# A helical minibinder against an SMI1/KNR4 family protein

The starting design was a 78-residue minibinder that laid two helices against an SMI1/KNR4 family protein from Eubacteriales. All structures and binding effects described here were computed, not measured.

Target sequence: MKEIYLDESEEKLTVDEIQSFEKKIGKIFPNDFKKFLLKSNGGYPREELFTHPFIEINPNTNIEFVQETDVEKFFSLNEMEFEYGDIVDEDYISEEYVPFARTSFGNLLLIRLDESEFNGNIYFSNHDLFNSKKNKFTISKVCNSFNEFIDSLYSIGD

Starting binder sequence: SKKEKRQRERLKKLVKILLHRVRKALALIRSGNDSPSVQEELEQTLLYIRRAFSMLMEGGEPDEKEELMKRLAAVIAE

Computed backbone of the complex, before any changes:
């Protein structure tokens, strides 16, 4: 997993603090994600970072299209707790998705945590593509792991 | 502020990437490879570009706004 430097990180986390949050929400973070949190407790990337392309499907037309977005901020553990609480309360995003970052347009980047084969996969929530049949925002897979997500981020100066 | 300057630079770079994708989609349409997926990608990309331009126009310098508008106009003219 490549190094990403964050500005305005909150106080560094202990393993115990991460474990307490995991117990509170009934989920277990993958080791690569925990390592990232232990290095930096949230913050703004010093570089302007963008995702590689991924596929979304417009739920109203069933037409797939290529999406690209950015990372504005990685959430601190406290911010994750607040954002996940909103997810649970509003139910426009299913509870297996835990938010870890947001984009410049306010959309969420999510890590899926459950007992399925998709555990640890990375997703994007699009607040502009509401699925009225499911009563939820559209969720699209970005990649298979947090490590893959971090390694795939790029800046134009690369 | 430093945070605002960094956000503006991020948005400018995002616009560059999105404009490249618009040009690619328009080239496909012009050559007859205008599948529903290409049309949808173009439509969604243009919405994001419009949003990014709105955010940039709220706080940018006049010459920066002029350059952004020229780039958008060039892509639309294609």
């Amino acid at each position: 997993m490549k190094e990403i430097y964050l500005d305005e990180s909150e106080e560094k986390l202990t393993v115990d603090e991460i474990q307490s949050f995991e117990k509170k929400i009934g989920k277990i973070f993958p080791n690569d994600f925990k390592k990232f949190l232990l290095k930096s407790n949230g913050g703004y990337p010093r570089e302007e970072l963008f995702t590689h392309p991924f596929i979304e499907i417009n739920p109203n037309t069933n037409i797939e299209f290529v999406q690209e977005t950015d990372v504005e901020k990685f959430f601190s553990l406290n911010e994750m707790e607040f954002e996940y609480g909103d997810i649970v309360d509003e139910d426009y995003i299913s509870e297996e998705y835990v938010p870890f970052a947001r984009t410049s347009f306010g959309n969420l980047l999510l890590i899926r945590l459950d007992e399925s084969e998709f555990n640890g996969n990375i997703y994007f929530s699009n607040h502009d593509l509401f699925n009225s049949k499911k009563n939820k925002f559209t969720i699209s897979k970005v990649c298979n792991s947090f490590n893959e997500f971090i390694d795939s981020l790029y800046s134009i100066g690369d | 502020s430093k945070k605002e300057k960094r956000q503006r630079e991020r948005l400018k770079k995002l616009v560059k990437i999105l404009l490249h994708r618009v040009r690619k989609a328009l080239a496909l349409i012009r050559s007859g490879n205008d599948s529903p997926s290409v049309q949808e990608e173009l439509e969604q990309t243009l919405l994001y570009i419009r949003r990014a331009f709105s955010m940039l126009m709220e706080g940018g310098e006049p010459d920066e706004k002029e350059e952004l508008m020229k780039r958008l106009a060039a892509v639309i003219a294609e």

Helix 1 set L14 and I17 against target F50, while R6, R10, K13 and R21 formed salt bridges with target D7, D70, E48 and E68, respectively. Helix 2 ran along the target strand from I63 to Q67, then gathered its own Y48, R51, A52 and M55 around target F105.

Each mutant was made from the template, meaning the best design up to that point. All replacements were in the binder.

## The start of helix 2 and its preceding loop

E41K reversed the charge of a helix 2 glutamate that rested against target V66. The mutant was logged as likely looser than the template and was dropped. No reliable bound arrangement emerged, so the lysine's contacts were unknown, and the loss could not be assigned to charge alone.

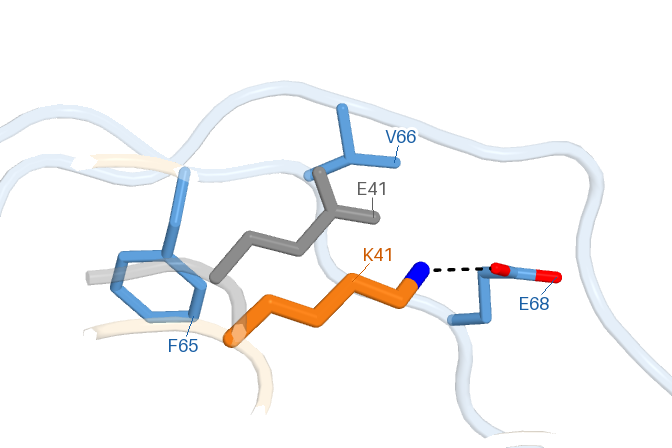
E41K beside target F65, V66 and E68, with the old side chain in gray, the new one in orange and target residues in blue. Each close-up shows one of several predicted models, with close polar atoms joined by dashes; the text goes by what most predictions agree on, which may be fewer bonds.

E40H replaced a glutamate that hydrogen-bonded to target N58 and lay against target I63 and F65. The predicted outcome was a loss of binding, and the template stayed. This mutant could not be placed with confidence either. Possibly the rigid imidazole could not reproduce the carboxylate's hydrogen bond.

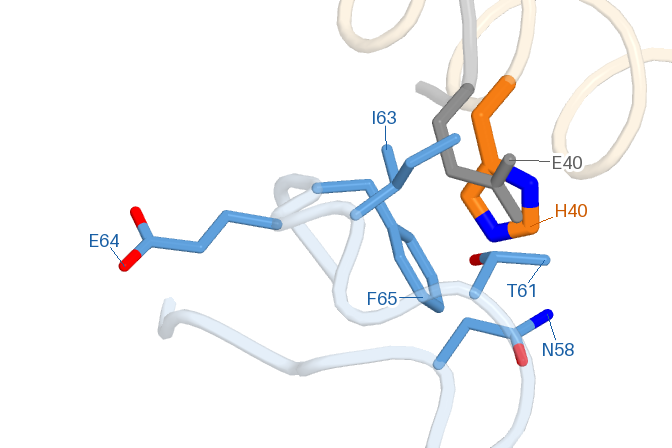
E40H among target N58, T61, I63, E64 and F65.

S35D put an acid in the loop before helix 2, where serine had no lasting contact with the target. It left the predicted hold tighter, and the mutant became the template. D35 made no lasting contact either, although binder Q7 gained a hydrogen bond to target E72. Aspartate often stabilizes the start of a helix, so the benefit may have been indirect.

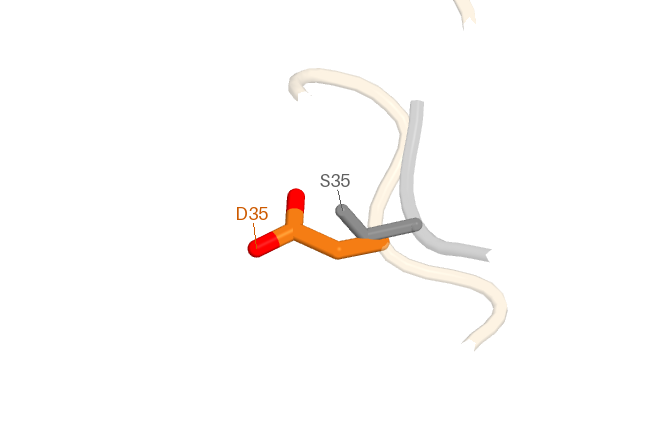
S35D, with no target residue near enough to be drawn.

## The helix faces around target F105, F65 and F50

R51V and A52V changed neighboring helix 2 residues that touched target F105, with R51 also forming a salt bridge to target D128. The pair was notable for greatly impairing predicted binding and was discarded. No dependable complex was obtained. Losing the long polar side chain, crowding the target ring or straining the helix with β-branched valines could each have contributed.

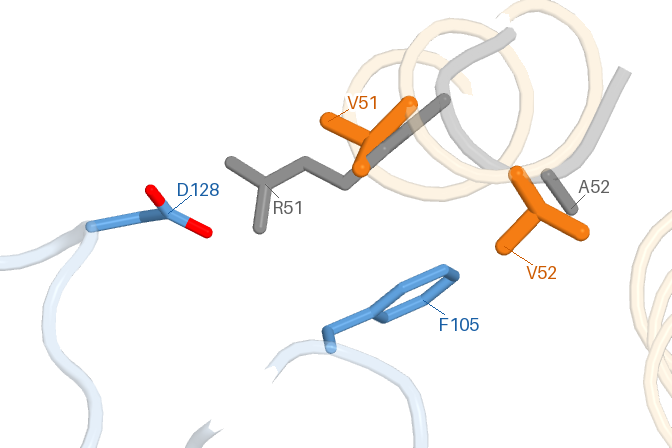
R51V and A52V laid onto the earlier design's pose, near target F105 and D128.

Q44H replaced a helix 2 glutamine lying against target F65. The resulting complex was likely looser than the template's, so Q44 stayed. Histidine still met target F65 and also reached target L129, but binder R10 lost its links to target E72 and S104, and binder S37 lost its hydrogen bond to the target E64 backbone. Fitting the ring may have nudged the binder away from those partners.

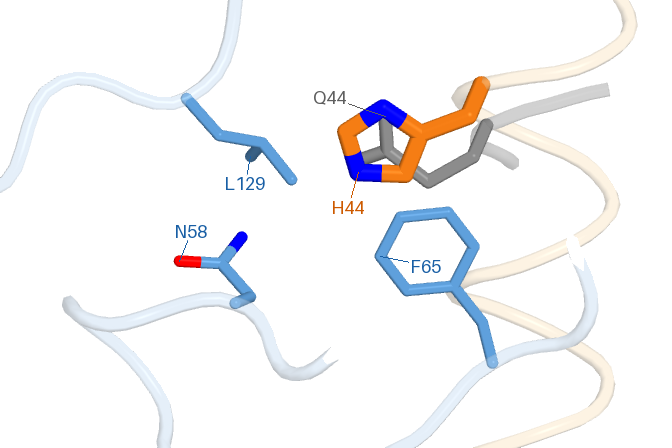
Q44H with target N58, F65 and L129.

L18T and Y48R altered both helices. L18 only grazed target E68, whereas Y48 hydrogen-bonded to target Q67 and N107 and leaned on target F105. The mutant was logged as likely far looser and was set aside. Its placement was too uncertain to show contacts. Removing the aromatic ring beside target F105 was a plausible cause, but threonine might also have destabilized helix 1.

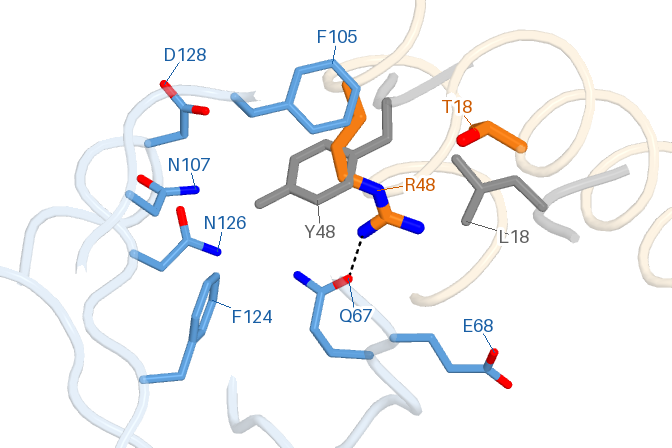
Y48R and L18T, with target residues including Q67, E68, F105 and N107.

R21F replaced the helix 1 arginine that touched target V66 and formed a salt bridge with target E68. The predicted outcome was a large gain in binding, and this mutant became the template. F21 settled against target F50 and F105, and the binder shifted its seat. Burying a ring against those aromatic side chains probably repaid more than the salt bridge had provided.

In the shifted position, binder R6 traded target D7 for E8 and met target Y44, while binder K16 reached target E48. Binder K3 no longer rested on target Y44, and binder Q7 lost its hydrogen bond to target E72.

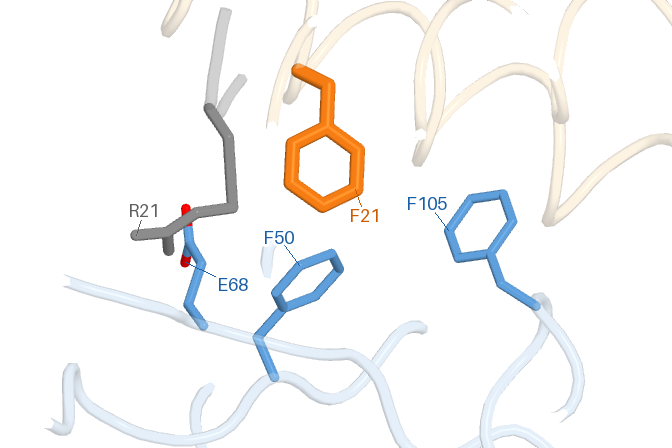
R21F with target F50, E68 and F105, the old binder laid onto the new pose.

## Along the target strand from I63 to Q67

K24H and E40D replaced a helix 1 lysine paired with target E68 and the helix 2 glutamate contacting target N58 and F65. Together they left the predicted hold about as it was, and neither was kept. H24 only brushed target E68, while D40 preserved the hydrogen bond to target N58 and the contact with F65. The shorter acid appeared adequate, and the salt bridge seemed dispensable in this pairing.

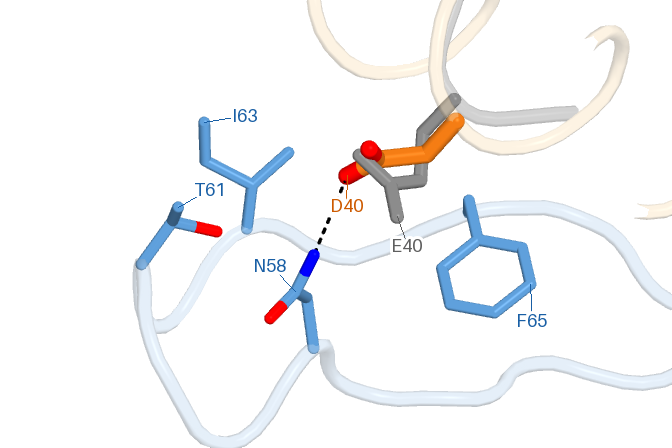
E40D near target N58, T61, I63 and F65.

S37D and E41L changed a serine that now only skimmed target I63, E64 and F65, and the glutamate on target V66. The pair merited a note because it impaired predicted binding, and the template stood. D37 remained peripheral, and L41 scarcely reached target F65 and V66. Binder R10 took over from R6 against target Y44, and binder R51 gained a hydrogen bond to target H127. Weaker contact with target V66, or an added acid near target E64, may have outweighed those additions.

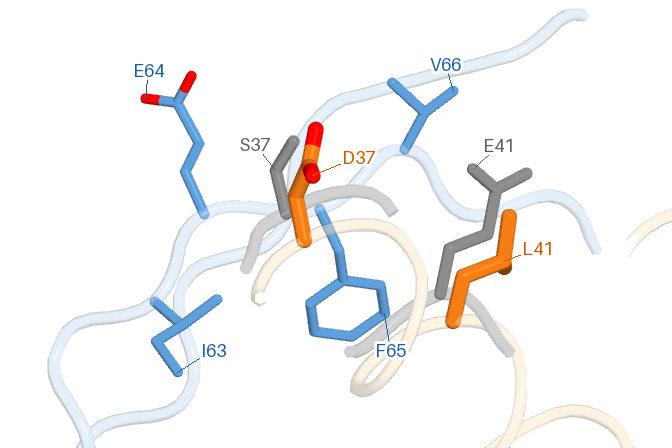
S37D and E41L along target I63, E64, F65 and V66.

## Helix 2 beside target F105 and D128

R51K and G60L replaced the arginine spanning target F105 and D128 and a loop glycine with no persistent target contact. The complex was likely tighter than the template's, and both replacements were carried forward. K51 kept the ring contact and the salt bridge, L60 found no regular partner, and binder M55 regained its starting contact with target F105. Lysine may have left more room for the methionine, or leucine may have altered the loop, but neither replacement was tested alone.

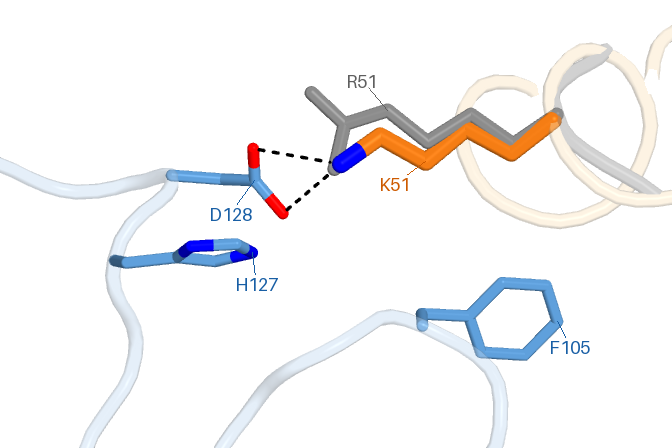
R51K beside target F105, H127 and D128.

V38T and K51Q changed a helix 2 valine without a regular target partner and the lysine now touching target F105 and D128. The mutant was logged as likely on par with the template and was not adopted. T38 stayed uninvolved, while Q51 lay against target F105 and hydrogen-bonded to D128. Binder F21 and Y48 added contacts with target E68 and Q67, respectively. A neutral hydrogen-bond donor apparently could stand in for the charge at 51.

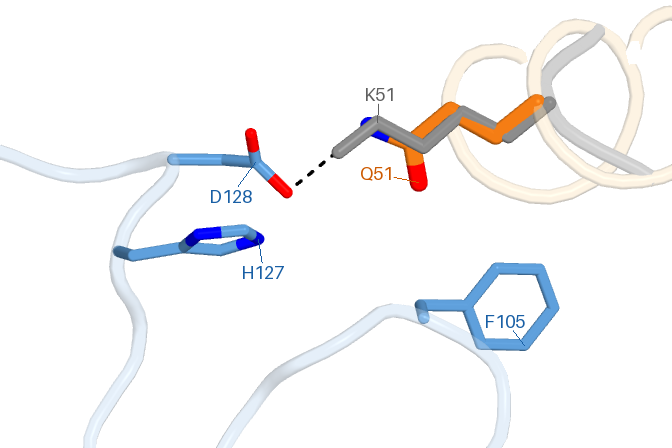
K51Q beside target F105, H127 and D128.

Y48H replaced the tyrosine that rested on target F105 and hydrogen-bonded to target N107. The predicted outcome was no real change in binding, so Y48 remained. Histidine retained the ring contact without the hydrogen bond, suggesting that a flat ring mattered more here than the hydroxyl.

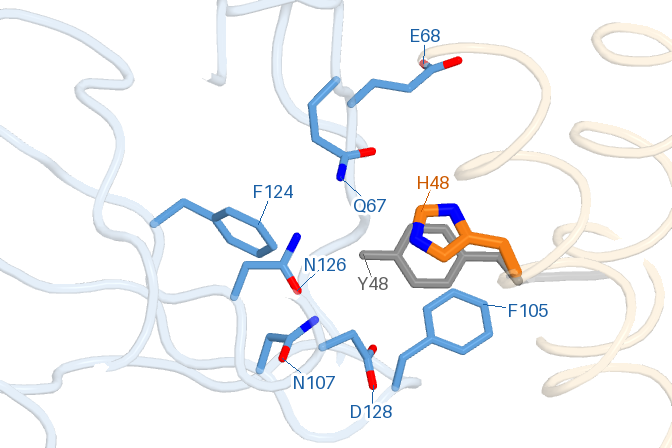
Y48H, with target residues including Q67, F105 and N107.

## Helix 1 near target E48

K13R and Y48F were made together. K13 touched target E48 and hydrogen-bonded to the target P45 backbone, while Y48 engaged target F105 and N107. The pair left the modelled hold essentially unchanged and was not kept. R13 stayed against target E48 but bonded instead to the backbone of target E47 and V71. F48 lay against target Q67 and F105, again suggesting that the hydroxyl was optional.

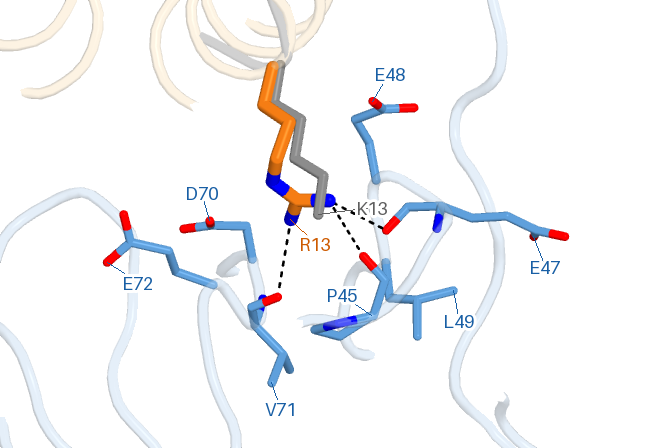
K13R, with target residues including P45, E47, E48 and V71.

K13R alone replaced the same lysine beside target P45 and E48. It was informative because it did not appreciably move predicted binding, and K13 was retained. Arginine again touched target E48 and bonded to the backbone of E47 and V71, this time adding a salt bridge to target D70. The cost of desolvating and ordering these polar groups may have cancelled their benefit.

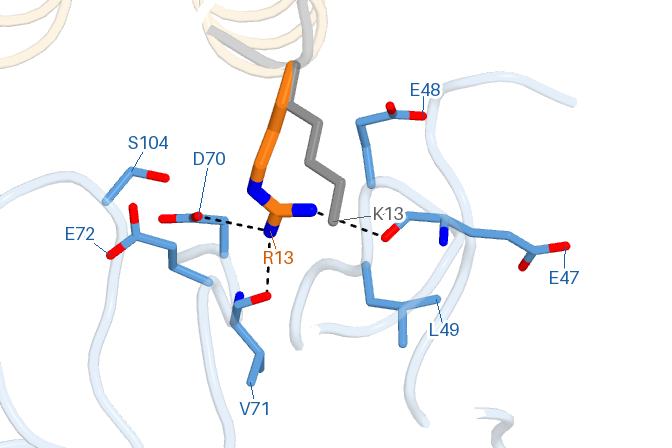
K13R, with target residues including E47, E48, D70 and V71.

## The aromatic patch and its polar rim

F21V and S37L replaced the phenylalanine seated on target F50 and F105 and the serine at the edge of target I63, E64 and F65. The complex was likely far looser than the template's, and the mutant was dropped. V21 hardly reached target F50, although L37 made contact with target E64 and F65. Binder I17 lost target F105, and binder H20 lost its contact and hydrogen bond with target E68. Given the earlier R21F result, the missing ring was the likelier cause, though a cost from S37L was not excluded.

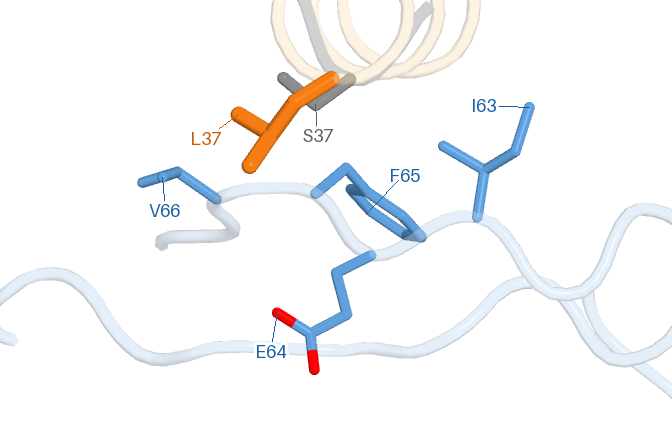
S37L along target I63, E64, F65 and V66.

E41R put arginine in place of the glutamate resting on target V66. The mutant was logged as likely level with the template, which stayed. R41 preserved that contact and formed a salt bridge with target E68, against which binder H20 no longer rested. Positive charge thus appeared tolerable here. The contacts did not explain the contrast with lysine, which had been tried on an earlier template.

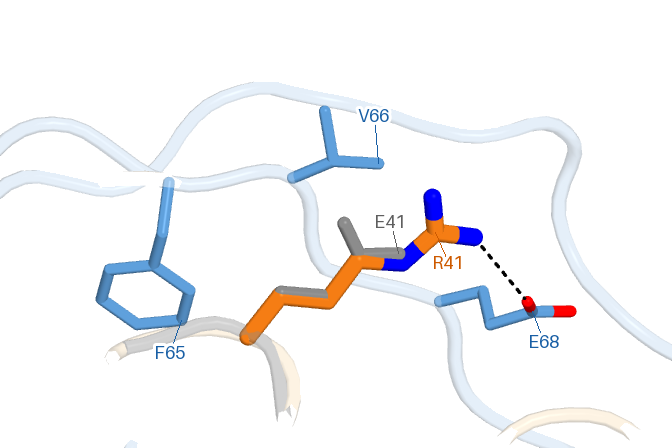
E41R near target F65, V66 and E68.

R23W and E41D changed a helix 1 arginine that just reached target D158 and, again, the glutamate on target V66. The predicted outcome was a loss of binding, and neither was kept. W23 had no consistent target contact, D41 still touched target V66, and binder Y48 gained contact with target Q67. These contacts did not account for the loss, although aspartate's low helix propensity or an exposed tryptophan might have contributed.

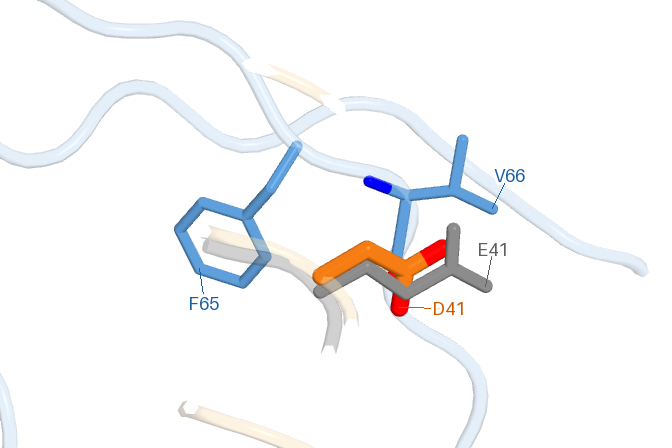
E41D beside target F65 and V66.

K16E reversed the charge of a helix 1 lysine that lay against target E48 and formed a salt bridge with it. It left the predicted hold much as it was, and the template was unchanged. E16 still touched target E48 without the bridge, suggesting that this ion pair had contributed little, perhaps because water screened it.

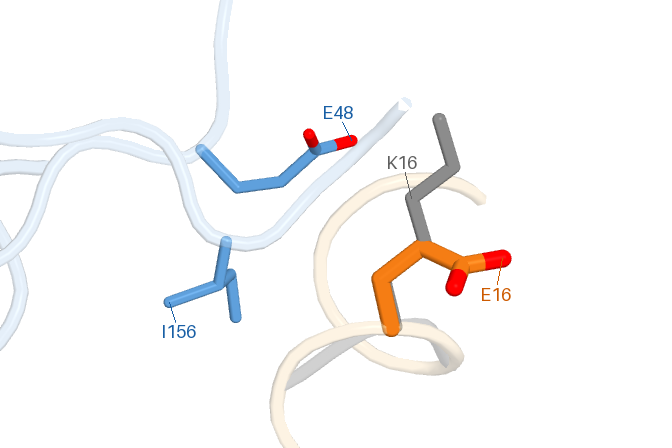
K16E with target E48 and I156.

## The whole interface

The best design overall carried R21F, S35D, R51K and G60L. It was predicted to bind far better than the starting design, and its interface was modelled with confidence.

Final binder sequence: SKKEKRQRERLKKLVKILLHFVRKALALIRSGNDDPSVQEELEQTLLYIRKAFSMLMEGLEPDEKEELMKRLAAVIAE

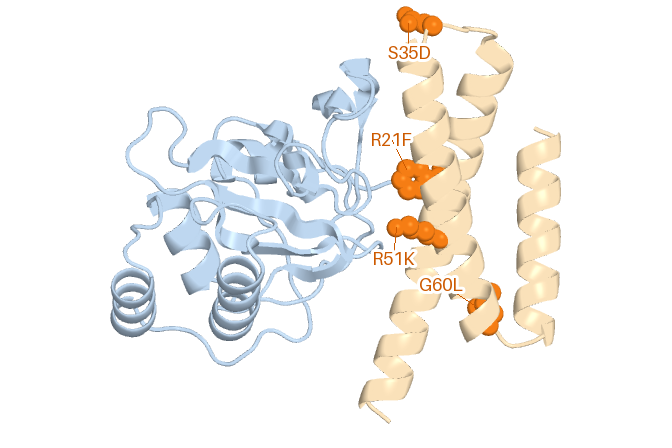
The final complex, with the target in pale blue, the binder in pale orange and side chains that differ from the start as orange spheres.

Above all, the predictions favored hydrophobic cover for target F50 and F105. Phenylalanine at binder position 21 gave the clearest gain, joining I17 on both target rings, while H20 touched target F50 and Y48, K51, A52 and M55 surrounded target F105. Position 48 accepted the aromatic rings tried, and position 51 suited a long polar side chain able to reach target D128.

Along the target strand, the predictions favored an acid at binder position 40 for target N58, glutamate or arginine at 41 against target V66, and glutamine over histidine at 44 beside target F65. Aspartate at 35 helped without steady target contact. Individual salt bridges from binder positions 13, 16 and 24 seemed to matter little.

The predictions argued against histidine at 40 or 44 and, on the starting template, lysine at 41. Mutants with leucine or aspartate at 41 also lost ground, and the largest predicted losses came in those with valine at 21, arginine at 48, or valines at 51 and 52. Each of these mutants carried two replacements, so individual blame stayed uncertain, but all the largest losses involved binder residues bordering target F105.